# Engineering a nanobody against CheW

The target is the purine-binding chemotaxis protein CheW from Oryzihumus.

Target sequence: MNGTRQLSSFTVDDGLFGLDVEHVQEVIRTPRITPVPLAPPAVLGLANLRGQVVTVLDLRTRLGLEPRPGPGAVTVVVRHEGEVVGLVADAPGDVFEVDEDQQDPPPEALTGPPADLISGTCRLPDRLLLVLDVEQAVRVTAPA

Starting nanobody, numbered sequentially along its chain: EVQLVESGGGLVQAGGSLRLSCVASGIIYSGYLMAWYRQPPGNERDWVATIYVFFSSYADSVKGRFTVSRDNAKNTLYLQMNSLEPEDTATYYCWDEVRKIWGQGTLVTVSS

All structures and outcomes here are computed predictions, not measurements.

## CDR2 and CDR3 along the target's proline-rich stretch

Step 1 makes the change S57L in the binder's CDR2, where serine only grazes target A109 and T111. The predicted effect on binding is favorable. Leucine rests against target L110 and P114, probably because its longer nonpolar side chain reaches a hydrophobic patch that serine cannot. This design becomes the running best.

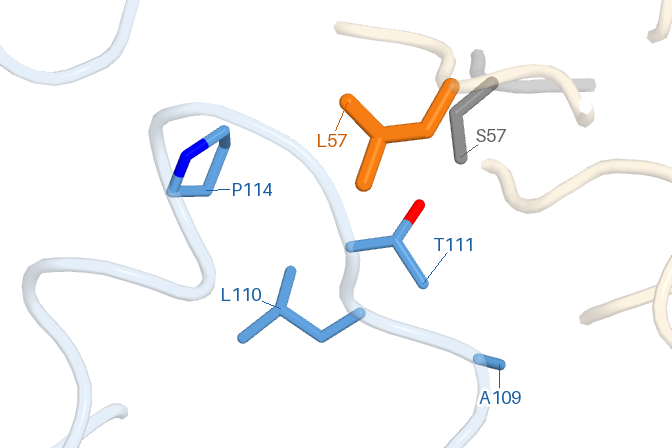
S57L near target L110 and P114, with the old side chain gray, the new one orange and target residues blue. Throughout, dashed lines are the polar contacts of just the one model drawn; only those that persist from model to model count as bonds in the text.

Step 2 tries E97Y in CDR3, where glutamate lies against target P107. With this change, binding is expected to be far poorer. The variant cannot be placed reliably on the target, so no contacts explain the loss. E97 stays.

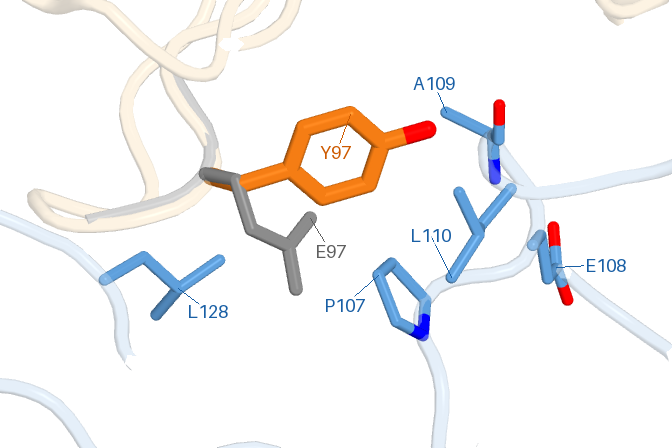
E97Y laid onto the earlier design's pose, near target P107, A109 and L128.

Step 3 combines V53A, F55M and K100R. Valine touches target D14, phenylalanine meets target L65 and P114, and lysine forms a salt bridge with target D104. The predicted strength of binding grows. Each new residue keeps its predecessor's partners, although arginine also approaches the like charge of target R123. The contacts single out no cause, and all three changes are carried forward.

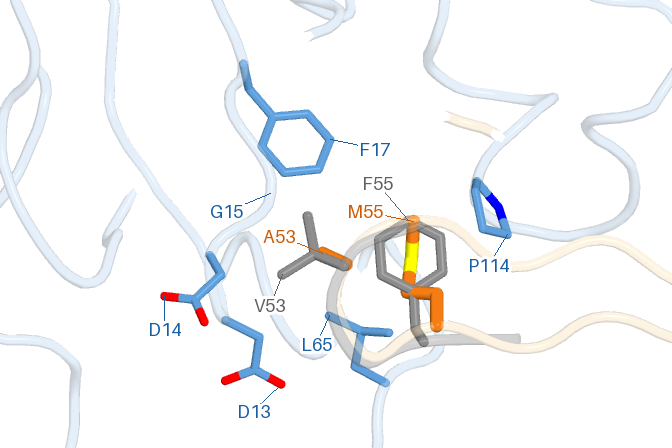
F55M and V53A near target D14, L65 and P114.

## CDR1 beside target D126 to L128

Step 4 introduces G31Y at a glycine whose backbone hydrogen-bonds to that of target L128. The variant is predicted to bind worse. Tyrosine leans on target R127, and the hydrogen bond is absent from this model. A close approach between backbones may suit glycine, which is retained.

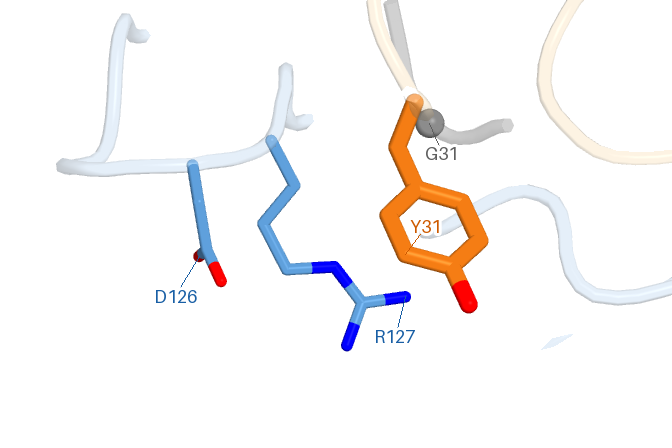
G31Y beside target D126 and R127.

Step 5 makes Y29N, replacing a ring that rests on target D126. Computed binding is essentially unaltered. Asparagine only brushes that aspartate, while binder Y52 gains contact with target L128 and binder Y32 loses target R127. The ring seems dispensable, but the running best stays as it is.

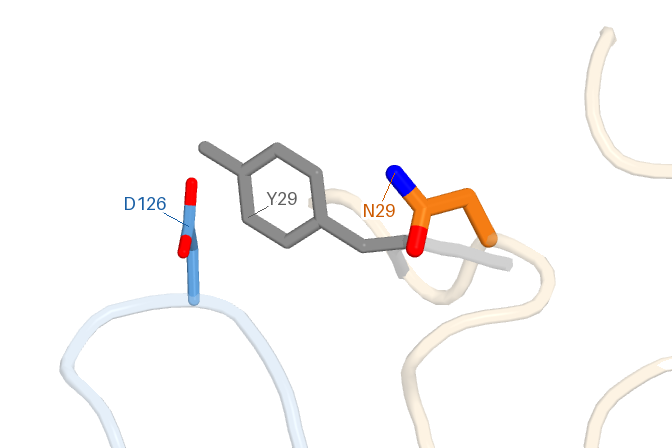
Y29N beside target D126.

## Contacts across the three loops

Step 6 applies M55F, a reversal at the methionine touching target L65 and P114. The variant is predicted to be a weaker binder than the running best. Phenylalanine now finds no stable contact, suggesting that a flexible chain fits this nonpolar patch better than a rigid ring. This supports a contribution from M55 in step 3, and it stays.

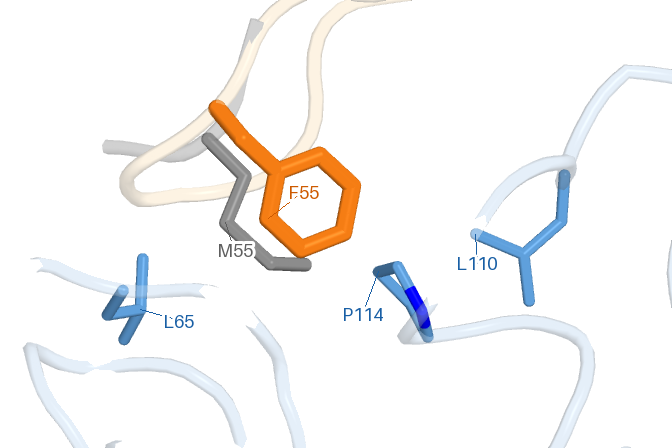
M55F near target L65, L110 and P114.

Step 7 joins Y32D, L33S and E97L. The tyrosine hydrogen-bonds to the backbone of target P125 and touches target D126 and R127, the leucine meets target L128, and the glutamate meets target P107. The predicted effect is strongly unfavorable, and the set is dropped. No dependable bound arrangement emerges. Lost nonpolar surface or a new negative charge near target D126 could contribute.

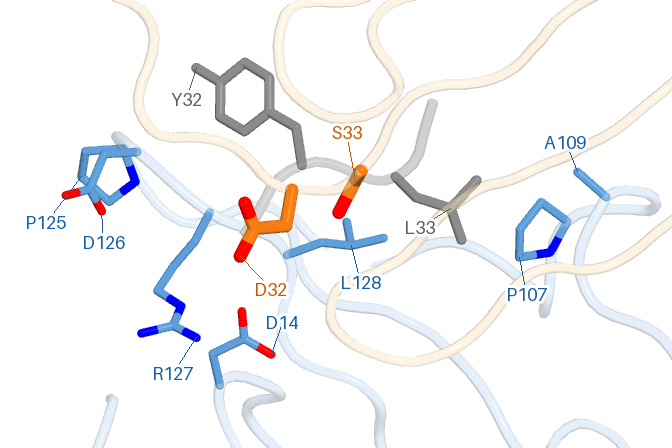
Y32D and L33S near target P125, D126, R127 and L128.

Step 8 tests Y52I, A53E and R100I. The tyrosine sits against target G15 and L130 and hydrogen-bonds to the backbone of target L16 and L128. The alanine touches target D14, and the arginine pairs with target D104. Binding is expected to be far poorer, so none is kept. The modelled placement is uncertain, but isoleucine side chains offer neither hydrogen bonds nor salt bridges, and glutamate may repel target D14.

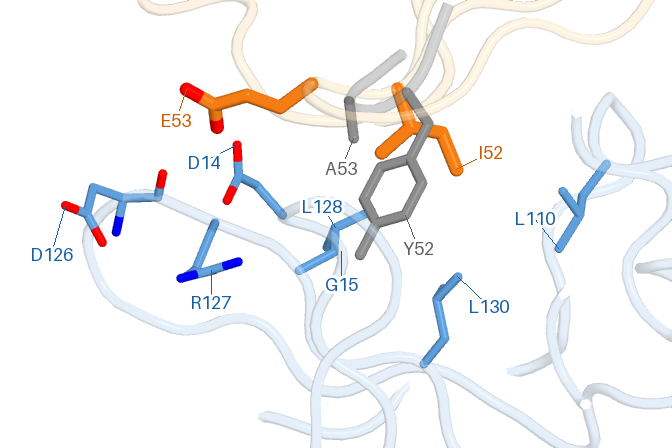
Y52I and A53E near target D14, G15, L128 and L130.

## CDR3 near target P107 and R123

Step 9 makes E97Y on the present running best, whose glutamate still touches target P107. The predicted strength of binding shrinks sharply. Again no trustworthy complex shows why, and glutamate remains.

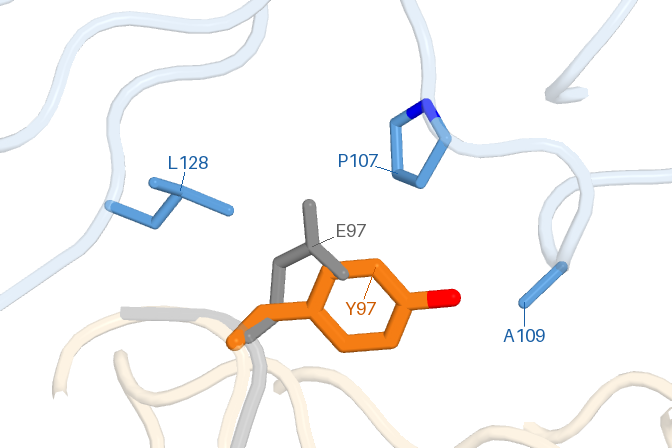
E97Y near target P107, A109 and L128.

Step 10 introduces V98L, lengthening a side chain that touches target L128. The variant is predicted to bind better. Leucine lies against target R123, D126 and R127, and its extra reach may let it cover the hydrocarbon portions of these charged residues. Elsewhere, binder L33, W47 and Y52 gain contact with target L110, E108 and L128 respectively, while binder Y29 loses target D126 and binder Y32 loses target R127. V98L joins the running best.

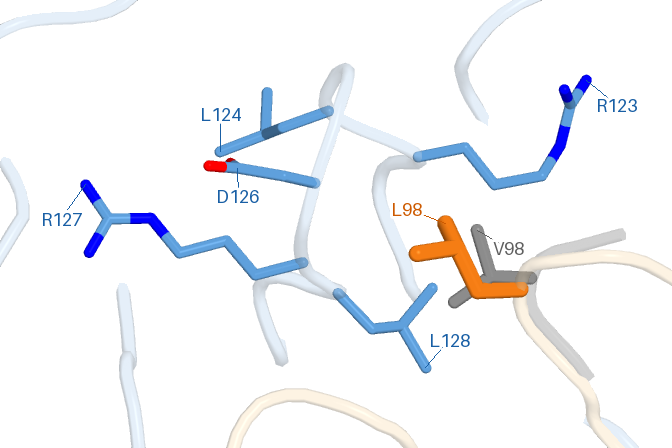
V98L near target R123, D126, R127 and L128.

Step 11 combines Y32H, T50V and L98Y. The tyrosine touches target D126, the threonine contacts target A109 and hydrogen-bonds to its backbone, and the leucine meets target R123, D126 and R127. Computed binding is much weaker, and the set is discarded. Binder Y98 adds hydrogen bonds to the backbone of target L124 and D126, but histidine makes only glancing contact and valine, lacking a hydroxyl, loses threonine's hydrogen bond. These losses may outweigh the additions, though no change is isolated.

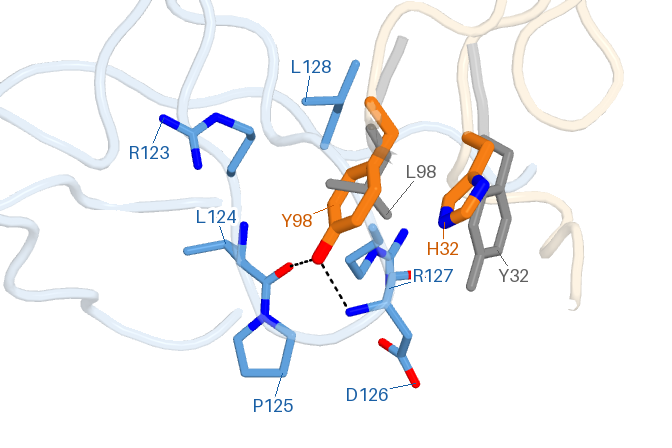
L98Y and Y32H near target R123, L124, D126 and R127.

## CDR1 and CDR3 around target L128

Step 12 makes G31Y, S56T and E97Y. The glycine bonds to the backbone of target L128, the serine has no stable partner, and the glutamate touches target P107. The variant is predicted to be a far weaker binder than the running best, which stands. Binder Y31 keeps the backbone bond and meets target R127, binder Y97 adds target L128, and threonine finds no lasting contact. These contacts do not explain the decline.

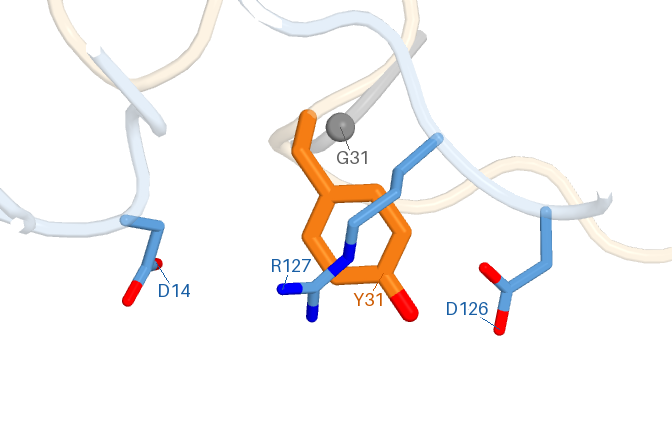
G31Y near target D14, D126 and R127.

Step 13 groups S30K, G31Y and E97Y. The serine touches and hydrogen-bonds to target D14, while the glycine and glutamate meet target L128 and P107 as before. The prediction is strongly unfavorable, and nothing is carried forward. The complex is too uncertain to show whether lysine pairs with the aspartate.

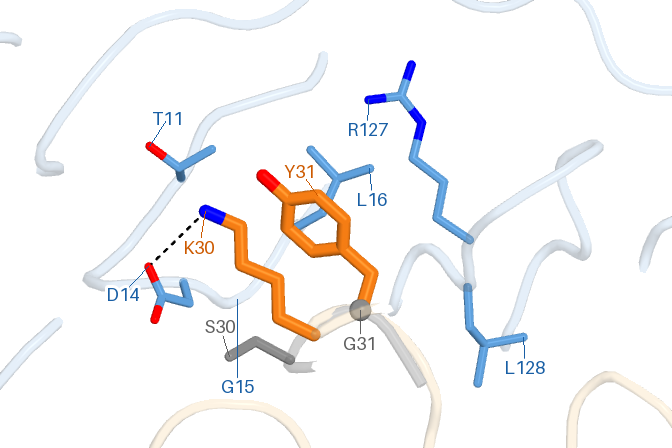
G31Y and S30K near target D14, R127 and L128.

Step 14 takes G31Y alone, at the glycine bonded to the backbone of target L128. With this change, binding is expected to be poorer. Tyrosine contacts target D126 and R127, and the backbone bond survives, so its loss in step 4 cannot be the general explanation. Glycine's small size or conformational freedom may be what matters, and it stays.

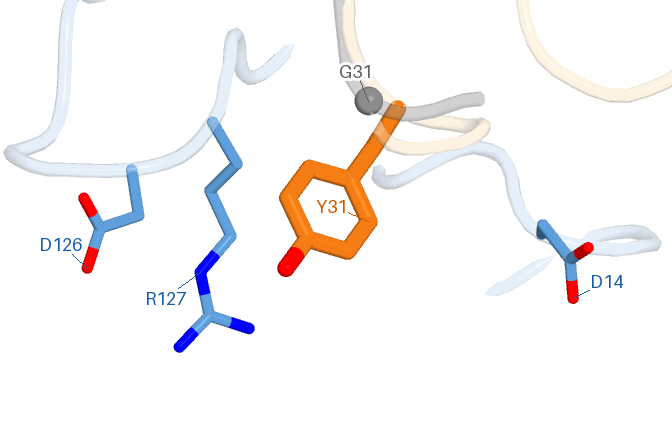
G31Y beside target D14, D126 and R127.

Step 15 combines S30K, S56T and E97Y. Binder S30 hydrogen-bonds to target D14, binder S56 has no regular partner, and binder E97 touches target P107. The predicted strength of binding falls steeply, and the set is rejected. Lysine touches target D14 without the hydrogen bond, threonine remains unengaged, and tyrosine rests on target P107. The lost bond may contribute, but its effect is not separated from the others.

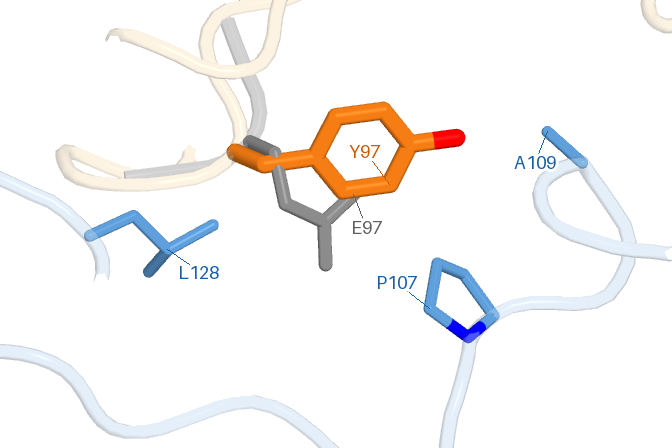
E97Y beside target P107, A109 and L128.

Step 16 isolates E97Y, again at the contact with target P107. The variant is predicted to bind far worse, so glutamate stays. Tyrosine preserves that contact, and binder W47 loses target E108, which hardly accounts for so large a drop. The site may prefer glutamate's charge or slimmer shape. This change could by itself explain the declines in steps 12, 13 and 15.

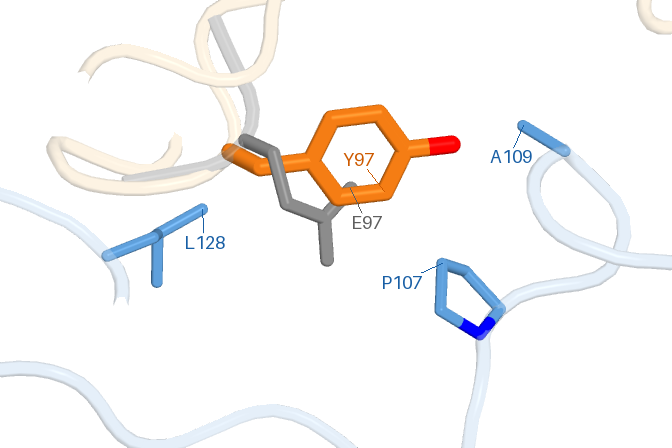
E97Y with target P107, A109 and L128.

## CDR2 and CDR3 against the target's strands

Step 17 tests Y29R, Y52S and M55F. Binder Y29 now lacks a stable partner, and binder M55 touches target P114. Binder Y52 lies against target G15, L128 and L130 and hydrogen-bonds to the target backbone. Computed binding is much weaker, and the running best stands. No reliable complex is found. Serine is plausibly too short to replace Y52, although M55F was also unfavorable alone.

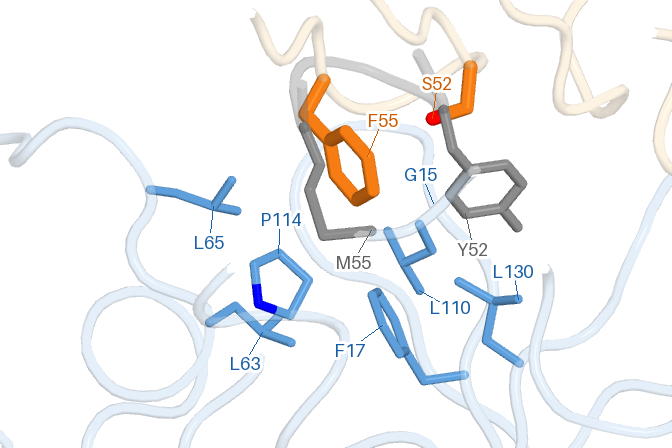
Y52S and M55F near target G15, L65, P114 and L130.

Step 18 makes L98A, trimming the leucine that covers target R123, D126 and R127. The variant is expected to be a far weaker binder than the running best. Alanine touches only target L128, as valine did just before step 10, which supports the inference that reach matters here. Leucine is retained.

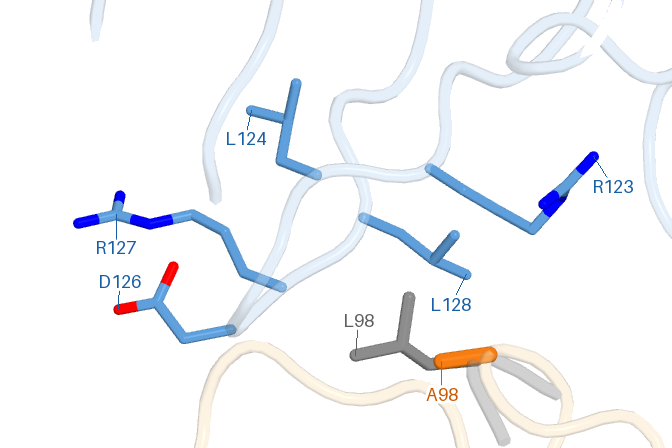
L98A near target R123, D126, R127 and L128.

## The whole interface

The best design overall carries V53A, F55M, S57L, V98L and K100R. It is predicted to bind far better than the starting nanobody, with moderate confidence in the modelled interface.

Final sequence: EVQLVESGGGLVQAGGSLRLSCVASGIIYSGYLMAWYRQPPGNERDWVATIYAFMSLYADSVKGRFTVSRDNAKNTLYLQMNSLEPEDTATYYCWDELRRIWGQGTLVTVSS

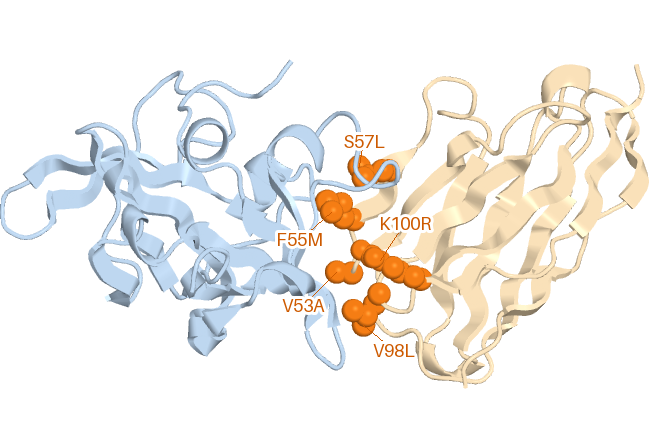
The final complex, with the target pale blue, the binder pale orange and side chains that differ from the start as orange spheres.

The predictions favor aliphatic side chains with enough reach: binder L57 against target L110 and P114, flexible binder M55 against target P114, and binder L98 across target R123, D126 and R127. Single changes support each choice, as they do keeping binder G31 beside target L128 and binder E97 beside target P107.

The favored design also keeps polar anchors. Binder Y52 hydrogen-bonds to the backbone of target L16 and L128, binder T50 to that of target A109, and binder S30 to target D14, while a positive side chain at binder position 100 pairs with target D104. These positions were changed only in combinations, so their individual importance is less certain.

On the binder, the predictions argue against tyrosine at 31 and especially at 97, phenylalanine at 55, and alanine at 98. They favor extending nonpolar contact while leaving the polar anchors in place.